Side-chain substitutions in a minibinder against a CYTH domain-containing protein

A binder to this site on the CYTH domain-containing protein from Bacilli bacterium had to cover nonpolar side chains spread over strands and a helix while accommodating charges of both signs: an arginine and a lysine on a loop, and a glutamate on the helix. All structures and binding effects described here were predicted by computation, and none was measured in a laboratory.

Target sequence: MSTHIEIEFKTLLTKSEYERVQEYFNLKEIDPKKQTNVYFDTDDYFLKQRHIIVRTRLKDGSIEFTIKMKRKKGNIEINQPISEQDFQNLVNNSIIPNGVVKVALNELNITTIKVKAELTTYRYEVNYHNCLIALDESYYGDKIDYELELEVPEYDYGQKVFRELLEMFSLPHRLAKPKAIRAVEYSQQKNPS

Starting binder, 63 residues: MMKEEAEREAERLIREYGLENADDAAFALMVELLEEAGGDDKKRRNAVAFYVRMLIYIEKEKQ

The two are predicted to dock like this:
């Protein structure tokens, strides 16, 4: 179980912009890290309406179950490890794993959540001026997105560093919805009711 | 039950810090409860439940 504040700035990229950043940091010499997110919500999208994200993330053979709640600046993330069996029970039988995320969902009067979207990201991470750059190539349905994220220790400092990054790479700031929201909305668009 | 205690604490935070700052005060209280819990899994889960209940109350008061 872990809890932290996430403060980040992000922009969508074109493929050529992604490649410029990748080249600058010499990232083609290494393999990116693969992570697969599964996003969950109620049938009436109770969590999305309240700016709450619930997901699993498979990375490096481990599965993390997360509830992410919006703050004025950044997000609060509450994470717990889960087993492959817990994951399969959640996905196949809607059984929420025991732990802190279930406790949070119970307080919201949520006892059942279902898969709404899946998104796979190939991520490079670069330490930069006490911040963490994530350079992402993400896949959901038949869509591919490219994105630069900057996770920062403090909002005002991070905003300055992010602005300098945009200038350094001649990037327009393309406001990005969270990956979860883009994946869910794309899935809804493909399967309208 | 923790619901009643969390709601009383949320009311106190609203009075002390104002409605716009009560969310951040509730988070700070959860951090304190997590530190007090140490390695005790049940106490950590209770701290999270307490925090979420406070947030629900504070959100309702904003409406």
């Amino acid at each position: 179980m872990s809890t932290h504040i996430e403060i980040e700035f992000k922009t969508l990229l074109t493929k050529s912009e992604y490649e410029r950043v990748q080249e600058y940091f010499n990232l083609k010499e290494i393999d990116p890290k693969k992570q697969t997110n599964v996003y969950f919500d109620t049938d009436d999208y109770f969590l999305k309406q309240r700016h709450i994200i619930v997901r699993t993330r498979l990375k490096d053979g481990s599965i993390e179950f997360t509830i992410k709640m919006k703050r004025k600046k950044g997000n609060i993330e509450i994470n717990q490890p889960i087993s492959e069996q817990d994951f399969q029970n959640l996905v196949n039988n809607s059984i929420i794993p025991n732990g802190v995320v279930k406790v949070a969902l119970n307080e919201l009067n949520i006892t059942t959540i279902k898969v709404k979207a899946e998104l796979t990201t190939y991520r490079y991470e670069v330490n930069y001026h006490n911040c963490l750059i994530a350079l992402d190539e993400s896949y959901y349905g038949d869509k591919i997105d490219y994105e630069l994220e900057l996770e920062v220790p403090e909002y005002d400092y991070g905003q300055k560093v992010f602005r300098e990054l945009l200038e350094m790479f001649s990037l327009p700031h393309r406001l990005a919805k969270p990956k979860a929201i883009r994946a869910v909305e794309y899935s809804q668009q493909k399967n309208p009711s | 039950m923790m619901k009643e205690e969390a709601e009383r604490e949320a009311e106190r935070l609203i009075r002390e810090y104002g409605l716009e700052n009560a969310d951040d005060a509730a988070f700070a209280l959860m951090v304190e409860l997590l530190e007090e819990a140490g390695g005790d899994d049940k106490k950590r889960r209770n701290a999270v439940a307490f925090y979420v209940r406070m947030l629900i109350y504070i959100e309702k008061e904003k409406q």

In the starting model, the binder's second helix placed Phe27 against the target's strands and Asp24 beside target Arg71. Its third helix laid Val48, Ala49, Val52 and Ile56 along the target helix that carries Val100 to Leu108. Each candidate was made from the incumbent, the best design up to that point, and compared with it.

The first candidate combined E20D and E61A. Binder Glu20 had formed a backbone hydrogen bond with target Lys72, whereas Glu61 had no lasting contact. Predicted binding was stronger, and both substitutions were carried forward. Asp20 only grazed Lys72 and Ala61 found no partner, so the contacts did not explain the gain.

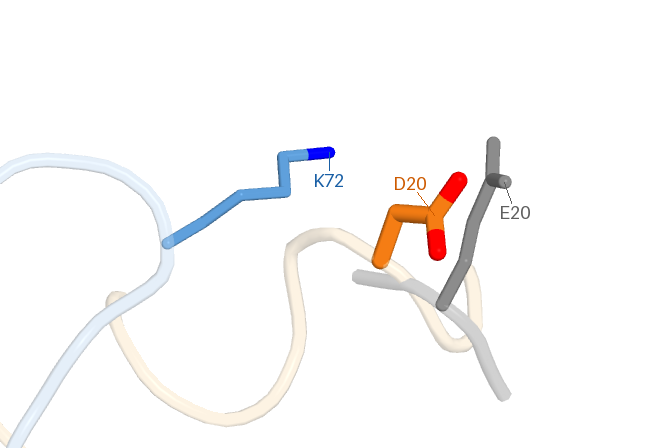
E20D beside target Lys72, with the old side chain in gray, the new one in orange and target residues in blue. Throughout, dashed lines are the polar contacts of just the one model drawn; the text goes by what most predictions agree on, which may be fewer bonds.

L29V shortened a second-helix leucine that made no regular contact with the target. Predicted affinity was essentially unchanged, and the incumbent was retained. Val29 also stayed clear of the interface, which probably explained why the change mattered so little.

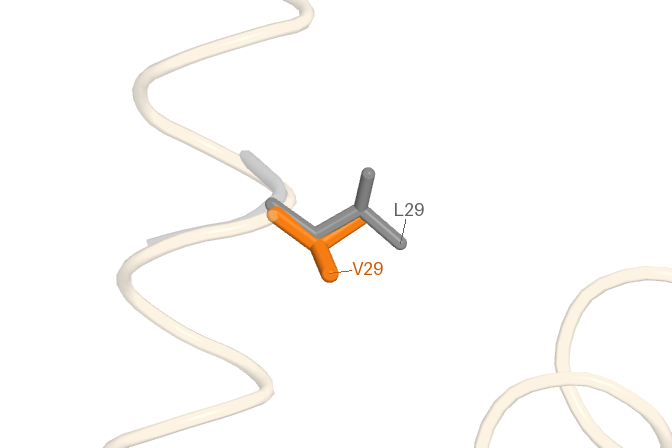
L29V in the binder, with no target residue near enough to be drawn.

V31F and D41T altered one position in each of the two interface helices, neither in steady contact with the target. The candidate came out far behind in the prediction. No reliable bound arrangement was found, and neither the earlier contacts nor this pairing revealed which substitution was responsible.

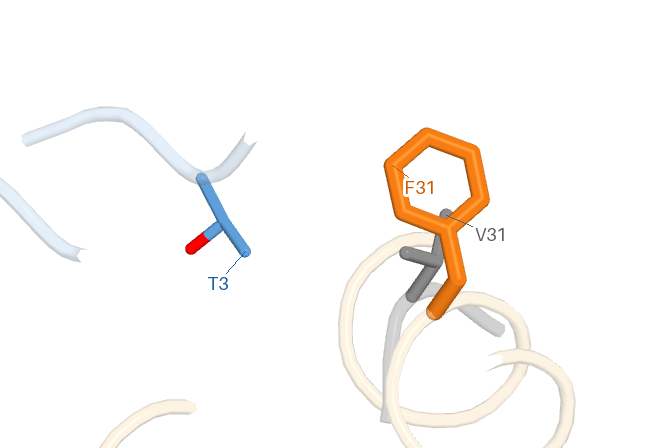
V31F in the binder, shown with target Thr3.

The next candidate carried D20E, F27K and I56E. Binder Asp20 had brushed target Lys72, Phe27 had rested on target His4, Ile5 and Ile76, and Ile56 had met target Leu108. Predicted binding was much weaker, and the binder could not be placed with confidence. Putting charges at two nonpolar contacts was the likely cause, since burying a charge without a partner is costly, although the individual effects were not separated.

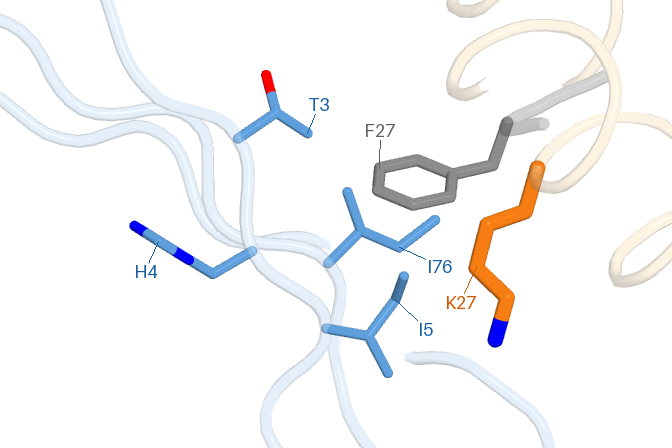
F27K in the binder, with target Thr3, His4, Ile5 and Ile76.

F27W enlarged that same binder ring, while R53H replaced an arginine that held target Glu107 through a salt bridge and a hydrogen bond to its backbone. Predicted affinity decreased sharply, leaving no dependable model of the complex. Tryptophan may have been too bulky for the strand surface, histidine may have been a poor partner for Glu107, or both.

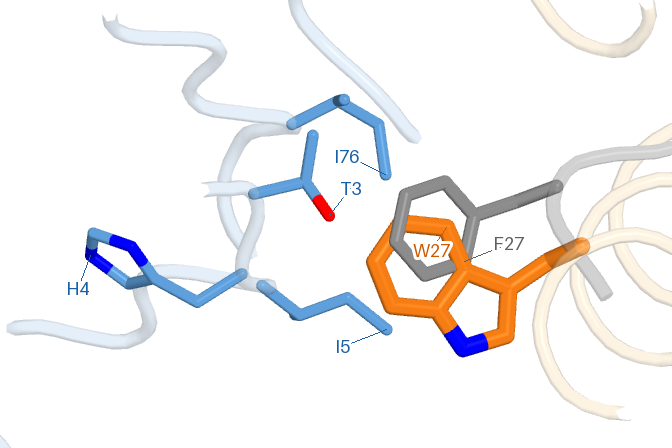
F27W in the binder, with target Thr3, His4, Ile5 and Ile76.

V31I was paired with R45Y. Binder Val31 had no consistent partner, and Arg45 had lain across target Gly99 and Val103. This pair fell far behind in the prediction, with the binding geometry unresolved. One possibility was that a rigid ring could not follow the surface at the start of the target helix as a flexible arginine could.

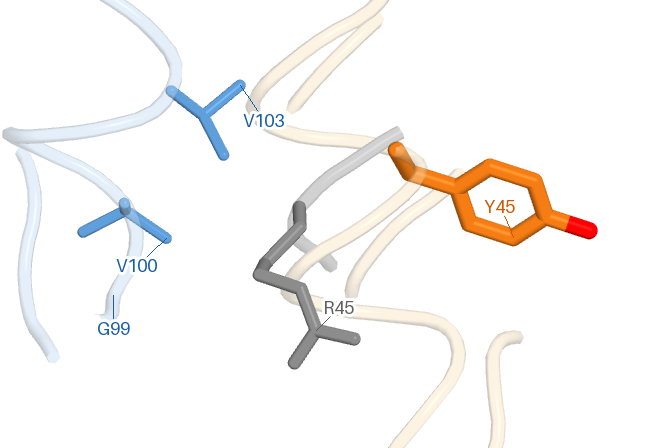
R45Y overlaid on the earlier design's pose, with target Gly99, Val100 and Val103.

A49H and L55A changed binder Ala49, which sat against target Glu107, and Leu55, which lightly touched target Met69. Predicted binding was far weaker, and no trustworthy complex emerged. Histidine may have crowded the close approach between the helices, while trimming the leucine may have removed support within the binder.

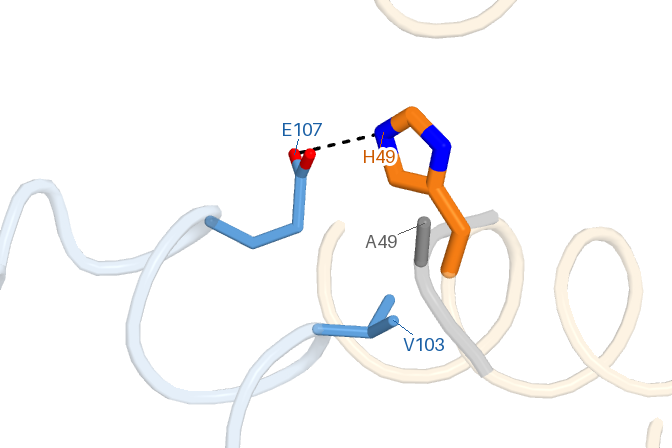
A49H in the binder, near target Val103 and Glu107.

R45F, made alone, replaced the binder arginine lying over target Gly99 and Val103. A large decrease in predicted affinity followed, and the binder's placement became uncertain. Together with the tyrosine candidate, this isolated change suggested that an aromatic ring was poorly suited to position 45.

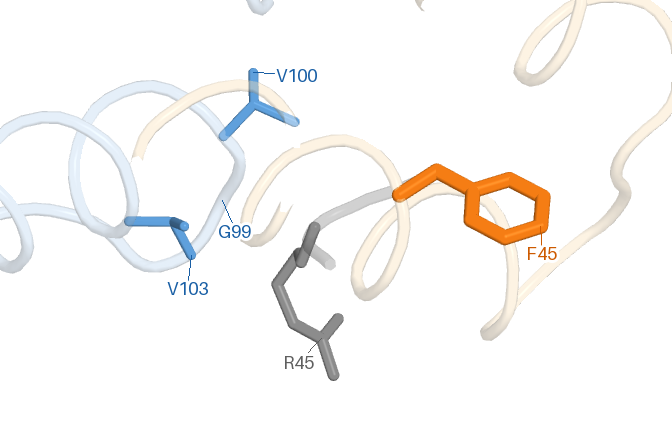
R45F overlaid on the earlier design's pose, with target Gly99, Val100 and Val103.

V31E, Y51W and L55I were introduced together. Binder Val31 had been free of steady contacts, Tyr51 had skimmed target Met69 and Ile76, and Leu55 had just reached Met69. The candidate came out behind in the prediction. Trp51 settled against target Met69, Ile76 and Ile78, Glu31 grazed target Thr3, and Ile55 lost touch with the target. Binder Arg53 now leaned on target Glu107 but gave up its hydrogen bond to that residue's backbone. The added packing apparently did not offset the other changes.

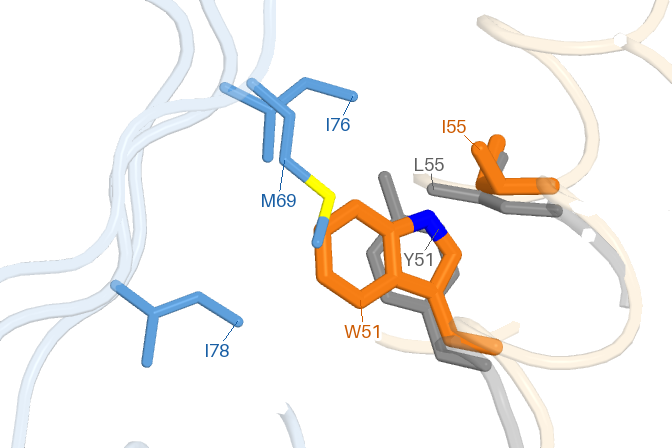
Y51W and L55I in the binder, with target Met69, Ile76 and Ile78.

A49V and L55F enlarged the binder alanine next to target Glu107 and the leucine at the edge of target Met69. Predicted binding stayed about level, so the incumbent remained. The binder shifted, bringing Val49 against target Val103 and Phe55 against target Met69, Arg71 and Ile76. Binder Lys3 gained a salt bridge to Glu107, but binder Glu7 brought a like charge close to it. Binder Leu34, Arg45 and Val52 also lost packing with target Met1, Val103 and Glu107, respectively. Gains and losses seemed to cancel.

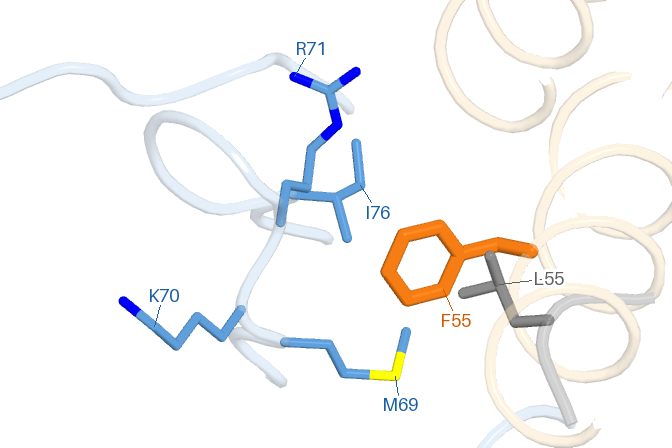
L55F in the binder, with target Met69, Lys70, Arg71 and Ile76.

D24E, F27Y and R45M replaced the binder's salt-bridge partner for target Arg71, its ring on the strands, and its arginine over target Gly99 and Val103. There was no appreciable change in predicted affinity, and the substitutions were not adopted. Glu24 preserved the salt bridge, Tyr27 kept target Ile5 and Ile76 but not His4, and Met45 added target Val100 to the earlier contacts. Each replacement plausibly conserved a useful feature: an acid, a six-membered ring and a flexible chain.

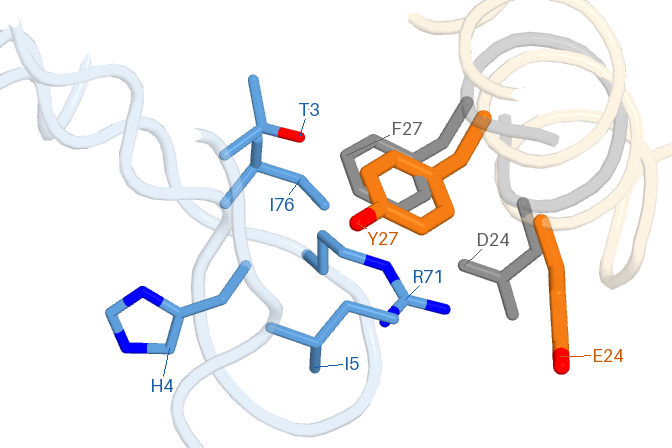
F27Y and D24E in the binder, with target Thr3, His4, Ile5, Arg71 and Ile76.

Another candidate combined D24Q, V31N and I56F. Binder Asp24 had paired with target Arg71, Val31 had lacked a partner, and Ile56 had rested on target Leu108. Predicted binding was much weaker. Gln24 made no lasting contact, although Asn31 hydrogen-bonded to target Thr3 and Phe56 still met Leu108. Binder Asp20 and Asp23 formed new salt bridges with target Lys72 and Arg71, respectively. These may have been insufficient to make up for losing the acid at position 24 or adding bulk at 56.

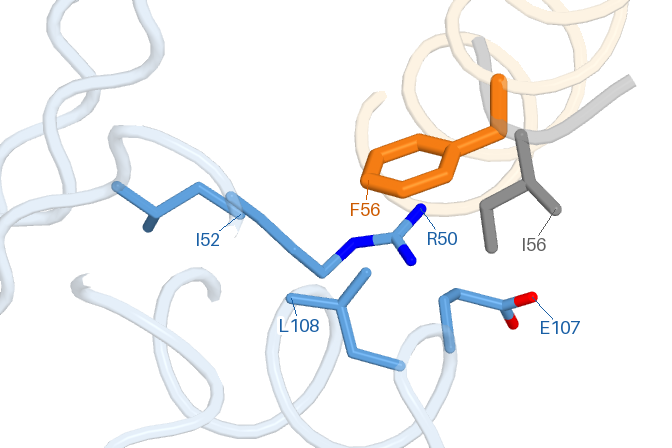
I56F in the binder, with target Arg50, Ile52, Glu107 and Leu108.

Y51D replaced the binder tyrosine that lay in light contact with target Met69 and Ile76. This single substitution put the candidate far behind in the prediction, without a credible bound pose. Even a light contact evidently did not mean a freely variable position, probably because aspartate removed the ring and set a charge beside nonpolar side chains.

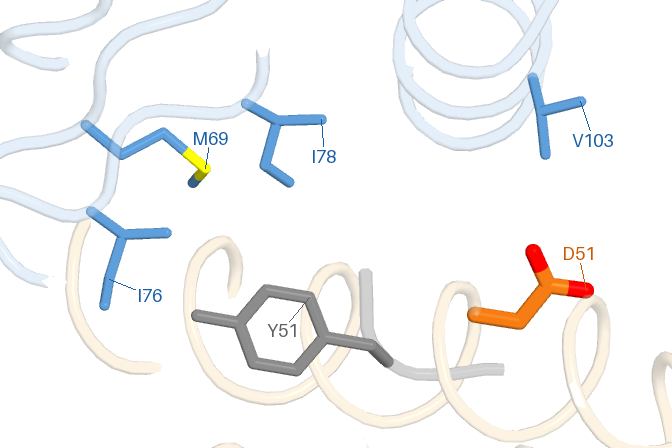
Y51D in the binder, with target Met69, Ile76, Ile78 and Val103.

R53Q exchanged the binder arginine engaged with both the side chain and backbone of target Glu107 for a neutral amide. Predicted affinity decreased greatly. Gln53 still hydrogen-bonded to both parts of Glu107, but the salt bridge was gone. The charge pair therefore appeared valuable, at least in the context of this incumbent.

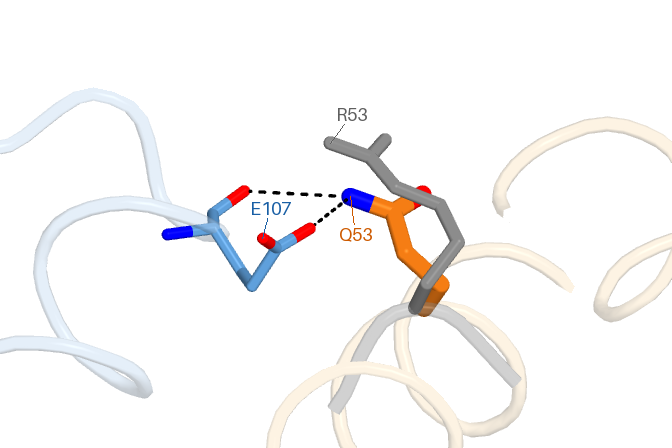
R53Q in the binder, beside target Glu107.

V31F, R45E and R53N came next. Binder Val31 had no stable contact, Arg45 had covered target Gly99 and Val103, and Arg53 had held target Glu107. The candidate came out ahead in the prediction and became the incumbent with all three substitutions. Phe31 had no steady target partner, Glu45 lay against Val103, Asn53 hydrogen-bonded to Glu107, and binder Leu34 gained contact with target Thr3. These contacts did not readily explain the improvement, and no single substitution could be credited. Both V31F and loss of the Arg53 salt bridge had appeared in candidates with far weaker predicted binding, suggesting that their effects depended on the surrounding sequence.

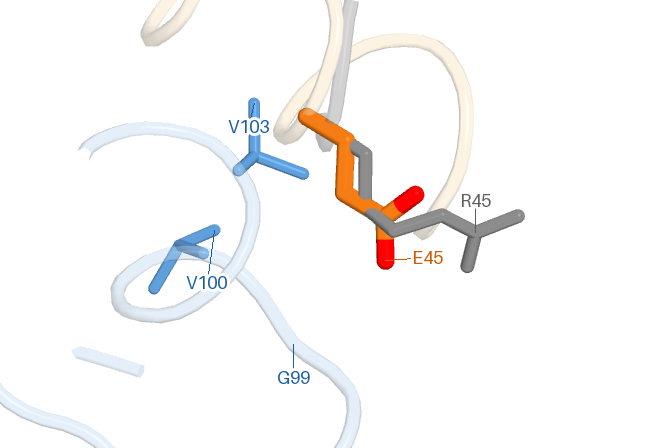
R45E in the binder, with target Gly99, Val100 and Val103.

R44Q removed the charge from a third-helix residue that rested against target Met1. Predicted affinity increased, and this candidate became the incumbent. Gln44 kept the Met1 contact, while binder Asp20 gained a salt bridge with target Lys72 and binder Phe27 reached target Thr3. Packing against methionine needs no positive charge, and the smaller neutral side chain may have let the binder settle more favorably elsewhere.

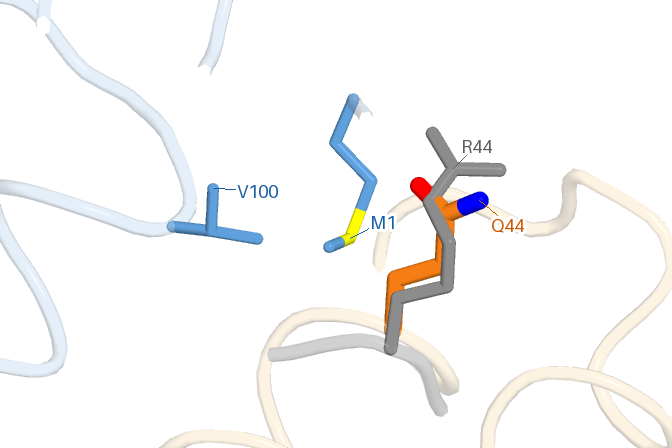
R44Q in the binder, with target Met1 and Val100.

D24Q, E45S and I56M altered the binder's salt bridge to target Arg71 and its contacts with target Val103 and Leu108, respectively. Predicted binding was far weaker, no convincing complex was obtained, and the incumbent stood. Both candidates containing D24Q had thus fared badly, consistent with a need for the acid, but both also changed position 56, and the short Ser45 could have contributed here.

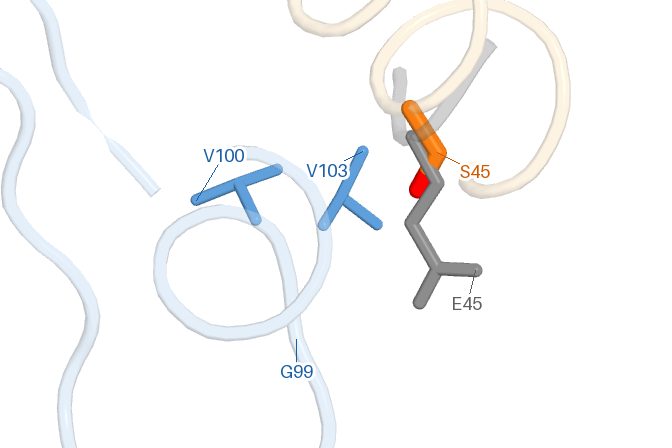
E45S in the binder, with target Gly99, Val100 and Val103.

The best design overall carried E20D, V31F, R44Q, R45E, R53N and E61A. Its predicted binding was much stronger than that of the starting design, and its interface was modelled with confidence.

Final binder sequence: MMKEEAEREAERLIREYGLDNADDAAFALMFELLEEAGGDDKKQENAVAFYVNMLIYIEKAKQ

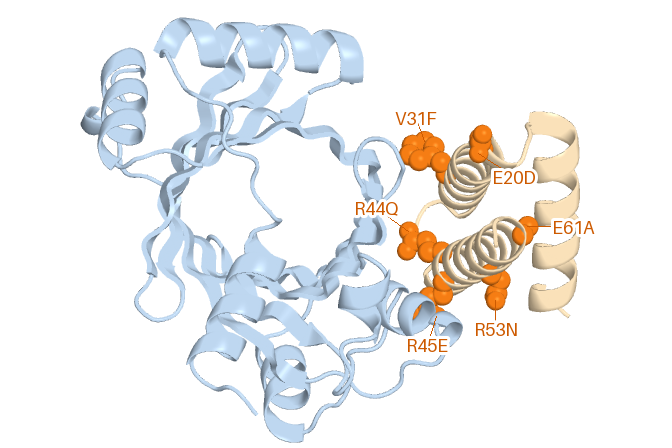
The final complex, with the target in pale blue, the binder in pale orange and side chains that differ from the start as orange spheres.

Taken together, the predictions favored a nonpolar binder face with polar partners at its edges. On the target's strands, binder Phe27 covered Thr3, His4, Ile5 and Ile76, while binder Met30 met Ile78 and binder Tyr51 met Ile76. Phenylalanine or tyrosine appeared suitable at position 27, and tyrosine at 51. Along the target helix, binder Val48, Ala49, Val52 and Ile56 supplied compact aliphatic packing, although positions 48 and 52 were never varied. At the edges, the favored design offered acids at 20 and 24 to target Lys72 and Arg71, Leu34 and a neutral Gln44 to target Met1, and a flexible chain at 45 to target Val103. Target Glu107 was served by arginine at binder position 53, or by asparagine when Phe31 and Glu45 accompanied it. The clearest things to avoid were an aromatic ring at 45, aspartate at 51 and R53Q on its own. With less certainty, because the substitutions came in groups, the predictions also disfavored charges at 27 and 56 and removal of the acid at 24.